Reading a nanobody interface through its side chains

The starting design was a nanobody modelled against a DUF4286 domain-containing protein from Bergeyella zoohelcum. Every structure and outcome here was computed, and none was measured at the bench.

Target sequence: MAILSVSFHATPEKIEDWKVYLQGSVMPWAKNFCGEKRVLLSEIETEVVAEGKNYNLLLFFDNATLRNHFFDEKIALLIKDITATFGNEVMVFPSKLNQI

Starting nanobody: QVQLVESGGGLVQAGGSLRLSCTASGRGITFDLMAWFRQAPGKEREFLATVNLNTGSIYYMDSVKGRFTISRDKGKNTVYLQMDSLKPEDTAVYYCTAYSKSAGGRIYWGQGTQVTVSS

This is the structural model for those sequences.
């Protein structure tokens, strides 16, 4: 099992619009490629009134080859689409995770 | 120039049903995705369901799966939310949203329609 973690930061001005795109575009897209049980979306908890909100998307793959292929082909396209819609108001931080 | 017109809200008894509709319009604009949110008094807006207007693909939040059904009218930029087995906890303002790539990736919000579920 190989993991891709994608974190997002949305500024206060764009939180509500980001939720529309995240739930309406990103989540169906992720579930279509990985399978419904292989996608986990979380809001990252913070103790203070933060400027904006942070989210994490975990994607689970059978092996690192499949995860790396998805990363190389699909994540760049996702970032391009998010940037076209939100500019710098949503930042995207992908990470390849290995179980230890 | 973009208009989202919501309808179908109102007062209903617990256990009852309502059907909301929303039509998105804008000259020279195509819409790719429509969604429903709601906001109860004193709470954050909550995502409910979405439909891709091009493919018909649908996604629901788990909290409404099985009770609410989203559907679309192909070619009319219209989305519906059928709400069954309504509970007082469903009392909220329901908002329609629409996303358009052709409008530069813009997201539009309706004015909202009140749904009140009495016990």
């Amino acid at each position: 099992m190989a993991i891709l973690s994608v974190s997002f930061h949305a500024t206060p001005e764009k939180i509500e619009d980001w939720k529309v795109y995240l739930q309406g575009s990103v989540m169906p897209w992720a579930k279509n490629f990985c399978g419904e049980k292989r996608v986990l979306l979380s809001e990252i908890e913070t103790e203070v009134v933060a400027e904006g909100k942070n989210y994490n998307l975990l994607l689970f793959f059978d092996n690192a080859t499949l995860r790396n292929h998805f990363f190389d082909e699909k994540i760049a396209l996702l970032i391009k689409d998010i940037t076209a819609t939100f500019g710098n108001e949503v930042m995207v931080f992908p990470s390849k995770l290995n179980q230890i | 120039q973009v208009q989202l017109v919501e309808s179908g809200g109102g007062l209903v008894q617990a256990g009852g049903s309502l059907r909301l509709s929303c039509t998105a319009s804008g000259r020279g604009i195509t819409f790719d995705l429509m969604a429903w949110f709601r906001q109860a008094p004193g709470k954050e807006r909550e995502f409910l369901a979405t439909v891709n207007l091009n493919t018909g693909s649908i996604y629901y939040m788990d909290s409404v799966k099985g009770r609410f059904t989203i559907s679309r009218d192909k070619g009319k930029n219209t989305v519906y939310l059928q709400m069954d087995s309504l509970k007082p906890e469903d009392t909220a303002v329901y908002y329609c949203t629409a996303y358009s790539k052709s409008a530069g990736g813009r997201i539009y919000w309706g004015q909202g329609t009140q749904v009140t579920v009495s016990s």

Numbering runs sequentially along each chain and follows no antibody scheme. The nanobody lay across a helical surface, using its framework as well as its CDR loops. Its Phe37, Thr97, Ile107 and Trp109 surrounded target Val20, while Leu33 and Thr50 rested on target Gly24. Binder Tyr99 touched target Tyr21 and hydrogen-bonded to Thr85. At the edges, binder Glu44 and Lys65 formed salt bridges with target Lys53 and Glu36, respectively. Each change below was made in the binder, starting from the best design so far.

1. Ile107→Gly removed a CDR3 side chain that lay against target Asp17, Val20 and Phe86. Predicted affinity stood below that of the starting design. The variant could not be placed reliably on the target, probably because glycine left a largely hydrophobic patch uncovered and loosened the loop.

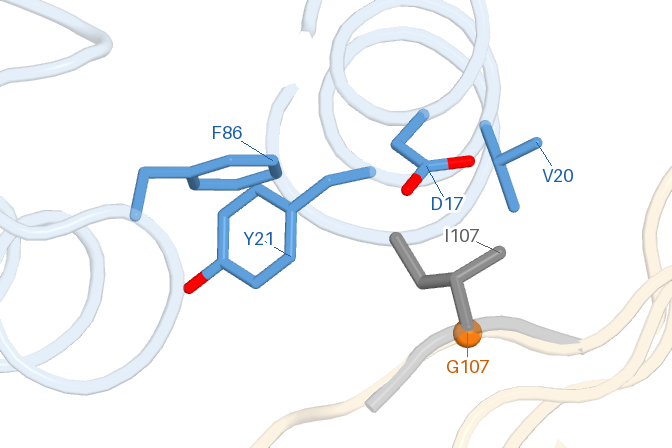
Ile107→Gly overlaid on the earlier pose near target Asp17, Val20, Tyr21 and Phe86, with the old side chain gray, the new one orange and target residues blue. Each close-up shows one of several predicted models, with close polar atoms joined by dashes; the text counts only contacts that most of the models share.

2. Thr97→Met/Tyr99→Ser altered CDR3 where the threonine touched target Val20 and the tyrosine met Tyr21 and Thr85. Judged against the starting design, the pair conferred greatly diminished binding in the prediction. No dependable pose emerged. Methionine may have crowded Val20, or serine may have been too short to replace the ring, but the effects could not be separated.

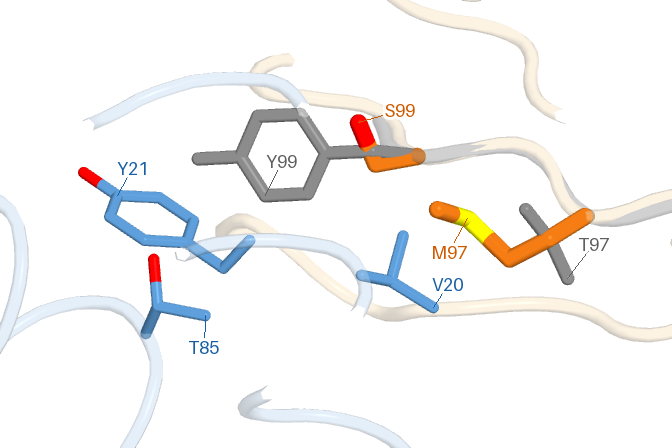
Thr97→Met/Tyr99→Ser overlaid on the earlier pose near target Val20, Tyr21 and Thr85.

3. Leu33→Ile reshaped the CDR1 side chain resting on target Gly24. With it in place, modelled binding was about the same as before. Isoleucine touched both Gly24 and Ser25, while binder Tyr99 lost its hydrogen bond to target Thr85. The small gain and loss may have cancelled, and the starting design was retained.

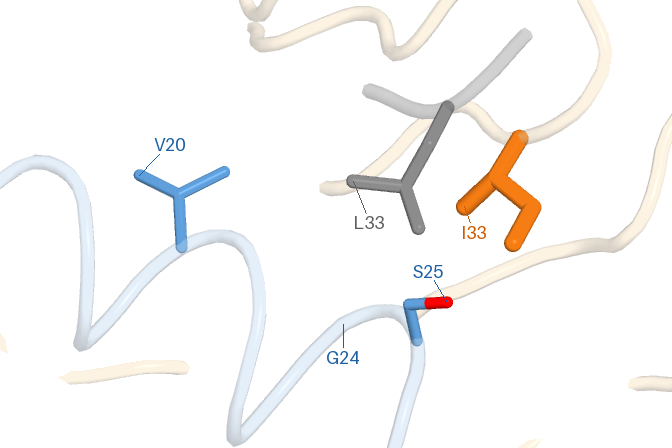
Leu33→Ile beside target Val20, Gly24 and Ser25.

4. Ile107→Leu moved the branch point of the side chain facing target Asp17, Val20 and Phe86. The change greatly helped predicted binding, and this variant became the best design so far. Leucine packed against Glu16, Asp17 and Val20, and its backbone hydrogen-bonded to Asp17. The whole nanobody shifted, bringing its Leu33 and Ala35 onto target Val20 and its Phe37 onto Glu16, while Tyr59 left target Pro28 and Lys31. Leucine's shape probably permitted a closer fit around Val20.

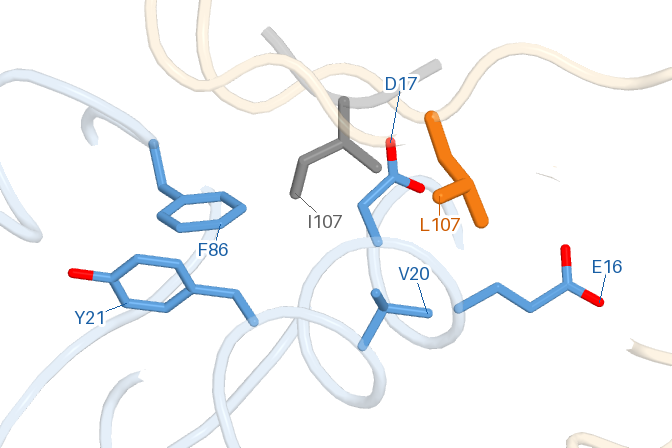
Ile107→Leu among target Glu16, Asp17, Val20, Tyr21 and Phe86.

5. Lys101→Tyr replaced a CDR3 lysine that formed a salt bridge with target Asp81. The variant's computed affinity fell sharply, and its position on the target became uncertain. A neutral ring cannot supply the positive charge that complements aspartate, which plausibly accounted for the drop.

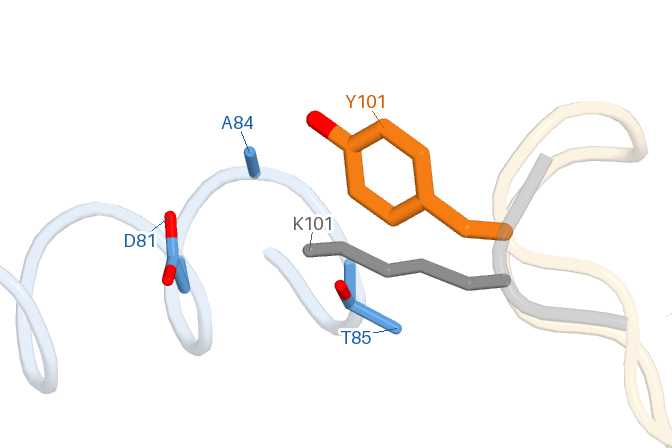
Lys101→Tyr near target Asp81, Ala84 and Thr85.

6. Gly104→Val added a side chain where CDR3 only brushed target Lys14 and Thr85. Think of it as a large downgrade to predicted binding, with no trustworthy pose. Such faint contacts explained little. The loop may have needed a backbone conformation that is easy for glycine and awkward for β-branched valine.

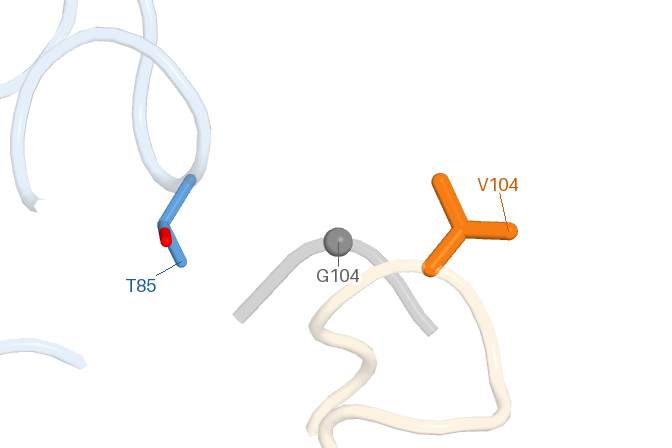
Gly104→Val overlaid on the earlier pose near target Thr85.

7. Lys101→His put a different residue in place of the partner of target Asp81. Predicted affinity stood far below that of the best design so far, again without a reliable pose. Histidine is shorter than lysine and mostly uncharged at neutral pH. Together with the tyrosine variant, this suggested a need for a long, positively charged side chain.

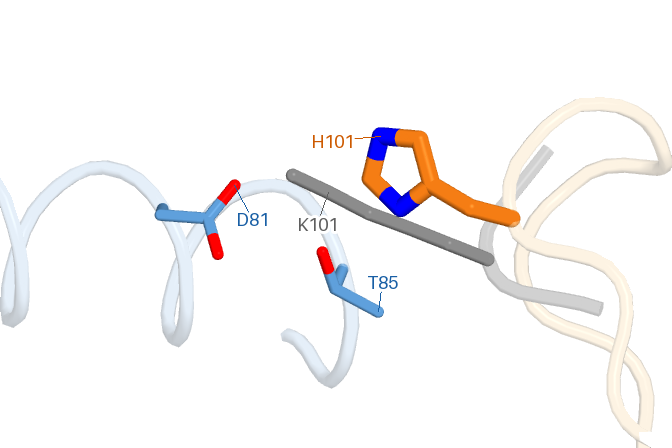
Lys101→His overlaid on the earlier pose near target Asp81 and Thr85.

8. Gly105→Arg changed a CDR3 residue that grazed target Lys14, Asp17, Thr85 and Phe86. Judged against the best design so far, it conferred improved binding in the model and was carried forward alongside Leu107. Arginine formed a salt bridge with Asp81, lay along Ala84 and Thr85, and hydrogen-bonded to Thr85. Its long stem and charged tip apparently suited a surface that glycine could hardly reach.

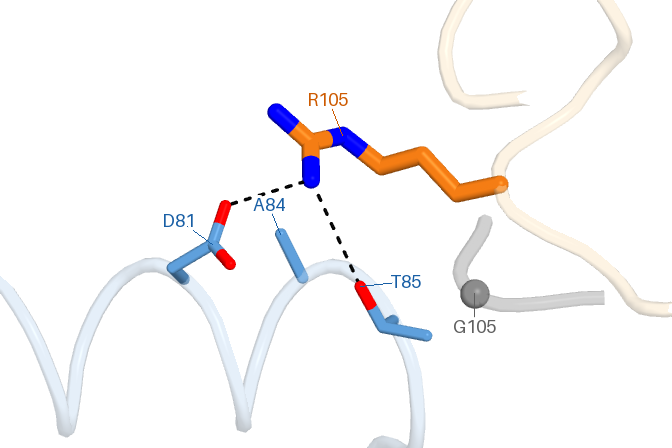
Gly105→Arg near target Asp81, Ala84 and Thr85, with the earlier binder overlaid on the new pose.

9. Tyr99→His shrank the ring that packed against target Tyr21 and Thr85 and hydrogen-bonded to the latter. With histidine in place, predicted binding was weaker than for the best design so far. Only glancing contact with those residues remained. The smaller ring probably lacked the reach that tyrosine and its hydroxyl provided.

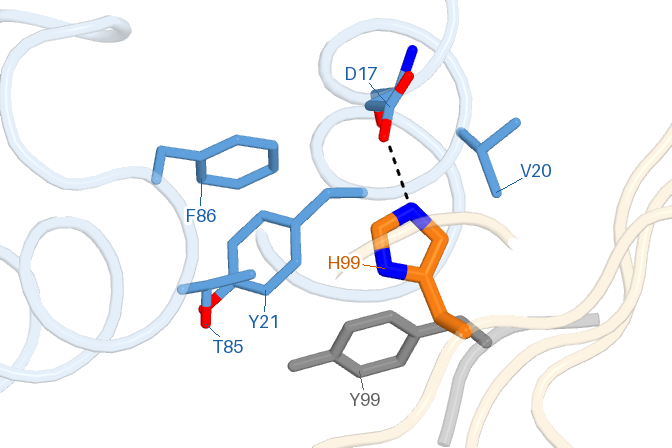
Tyr99→His near target Asp17, Val20, Tyr21, Thr85 and Phe86.

10. Asn52→Thr altered a CDR2 residue hydrogen-bonded to the backbone of target Gly24. The change hurt modelled binding, although threonine kept that bond. Elsewhere, binder Arg105 lost its hydrogen bond to target Thr85, Trp109 gained one to Asp17, and Arg45 came against Glu16. These mixed effects offered no clear explanation.

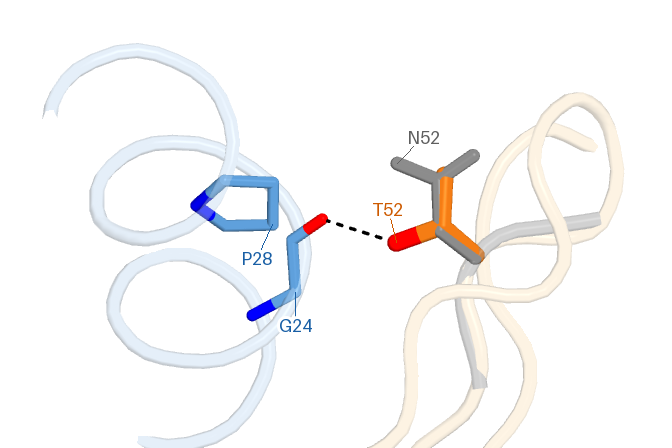
Asn52→Thr beside target Gly24 and Pro28.

11. Ala35→Phe/Leu107→Arg changed residues that both touched target Val20, with the leucine also meeting Asp17. The variant's predicted affinity decreased steeply, and no convincing pose was found. Phenylalanine may have overfilled the space beside Val20, or arginine may have brought charge into a hydrophobic contact. Neither was tested alone.

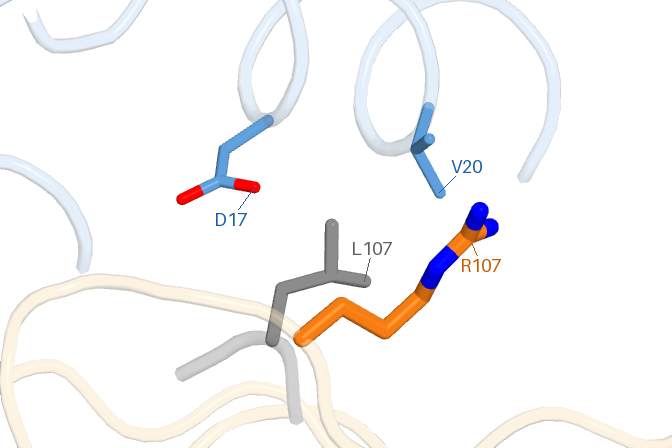
Leu107→Arg near target Asp17 and Val20.

12. Tyr59→Trp/Leu107→Phe enlarged both the CDR2 residue that now packed against and hydrogen-bonded to target Gln23 and the CDR3 residue on Asp17 and Val20. Think of the pair as an upgrade to predicted binding, and both changes were kept. Tryptophan preserved the Gln23 interactions, while phenylalanine extended its packing to Tyr21 and Phe86. Binder Trp109 gained a hydrogen bond to target Asp17, but Arg105 lost its hold on Asp81 and Thr85. Added aromatic packing was a plausible source of the gain, though this variant could not apportion credit.

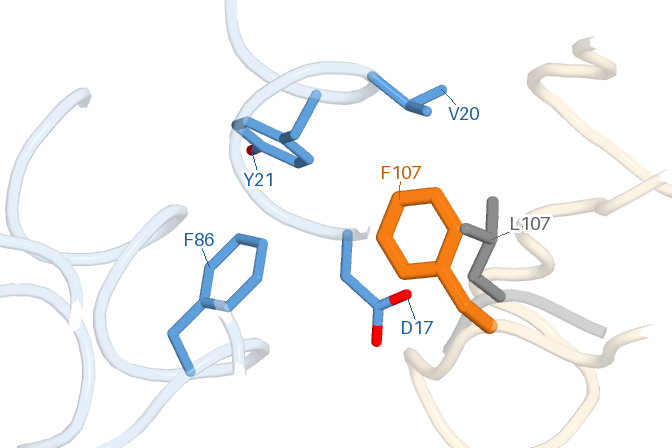
Leu107→Phe among target Asp17, Val20, Tyr21 and Phe86.

13. Tyr99→Pro removed the aromatic ring and hydroxyl that met target Tyr21 and Thr85. Computed affinity stood far below that of the best design so far. Proline made no lasting target contact, and binder Phe107 lost touch with target Tyr21. Binder Arg105 regained its contacts with target Asp81 and Thr85, but that did not compensate. As with histidine, lost reach was a likely cause, perhaps compounded by proline's restricted backbone.

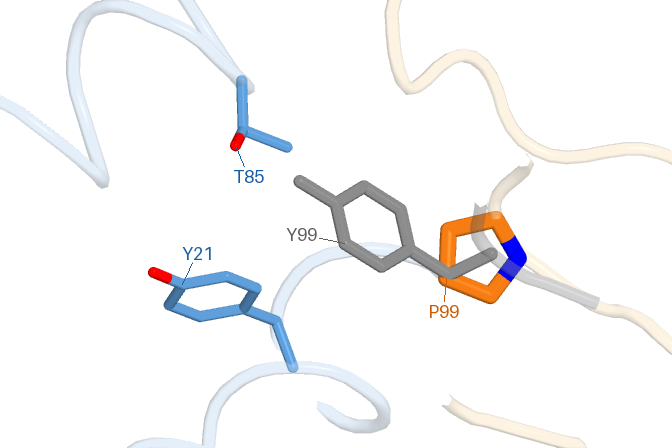
Tyr99→Pro near target Tyr21 and Thr85.

14. Leu33→Ser/Ser57→Lys replaced the leucine covering target Val20 and Gly24 and the CDR2 serine against Pro28. Judged against the best design so far, the pair conferred much diminished binding in the prediction. The new serine only skimmed Gly24, and the lysine made slight contact with target Asn32. The nanobody shifted, its Ala35 leaving target Val20 and its Phe37 and Arg45 moving from Glu16 to Lys19. Lost hydrophobic cover at position 33, excess bulk at 57, or both could have been responsible.

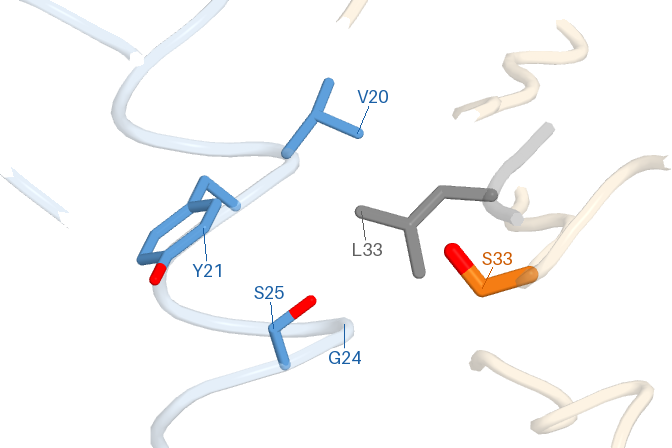
Leu33→Ser near target Val20, Tyr21, Gly24 and Ser25.

15. Thr50→Asp/Trp59→Gln changed CDR2 residues that both packed against target Gln23, with the tryptophan also hydrogen-bonding to it. With these in place, predicted binding was far weaker, and the pose was unresolved. Burying an aspartate may have been costly, as may losing the broad ring, but the variant could not distinguish the two.

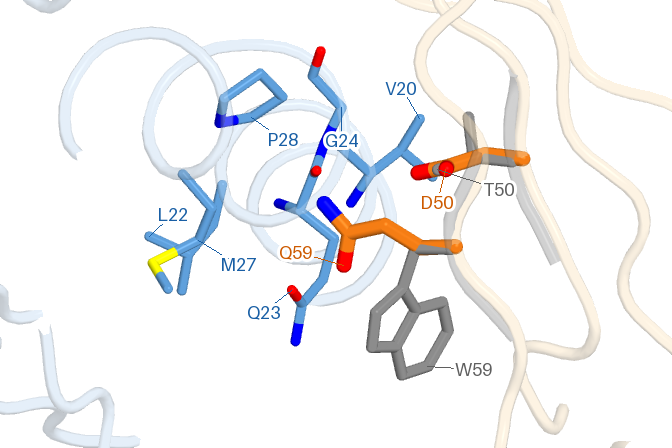
Thr50→Asp/Trp59→Gln overlaid on the earlier pose near target Val20, Gln23, Gly24 and Pro28.

16. Asn54→Asp/Trp59→Tyr changed a CDR2 residue with no persistent target contact and restored the original ring beside target Gln23. The pair was roughly neutral for predicted binding and was not adopted. Aspartate also stayed clear of the target, while tyrosine kept the packing and hydrogen bond to Gln23. Either ring seemed adequate, which suggested that Phe107 supplied most of the gain in variant 12, although the change at 54 left some doubt.

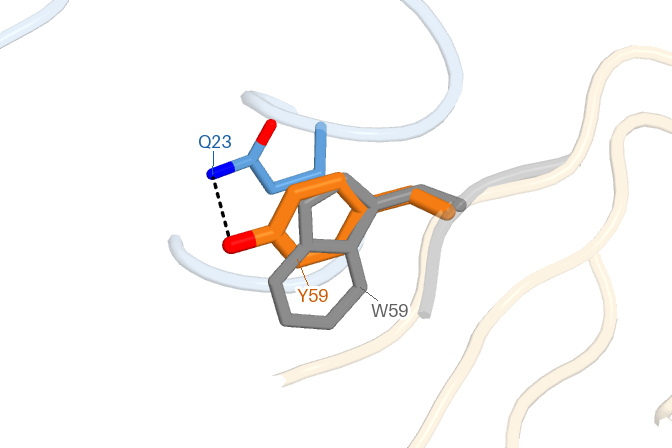
Trp59→Tyr beside target Gln23.

The best design overall was variant 12, which differed from the start by Tyr59→Trp/Gly105→Arg/Ile107→Phe. Its predicted binding was far stronger than the starting design's, and its interface was modelled with confidence.

Final nanobody: QVQLVESGGGLVQAGGSLRLSCTASGRGITFDLMAWFRQAPGKEREFLATVNLNTGSIWYMDSVKGRFTISRDKGKNTVYLQMDSLKPEDTAVYYCTAYSKSAGRRFYWGQGTQVTVSS

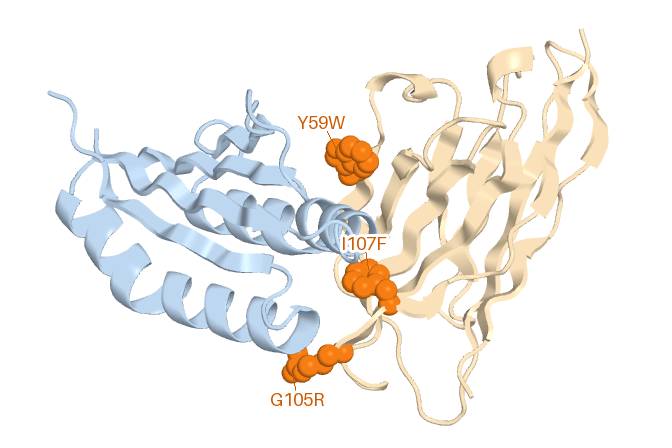
The final complex, with the target pale blue, the binder pale orange and the side chains that differ from the start as orange spheres.

The predictions favored a close hydrophobic fit around target Val20, supplied by binder Leu33, Ala35, Phe37, Phe47 and position 107. There, leucine outperformed isoleucine, and the best design used phenylalanine to reach target Tyr21 and Phe86. Position 99 favored tyrosine, spanning target Tyr21 and Thr85. Position 59 accepted tyrosine or tryptophan against target Gln23, and position 52 favored asparagine over threonine beside Gly24.

Around this core, binder Arg45 paired with target Glu16 and Trp109 hydrogen-bonded to Asp17. The models also favored lysine at 101 and arginine at 105, near target Asp81, although neither salt bridge was a steady feature of the final interface. They argued against glycine at 107, smaller residues at 99, neutral rings at 101 and valine at 104. Less directly, because the changes came in pairs, they discouraged crowding target Val20 or replacing the packing around Val20 and Gln23 with polar or charged side chains.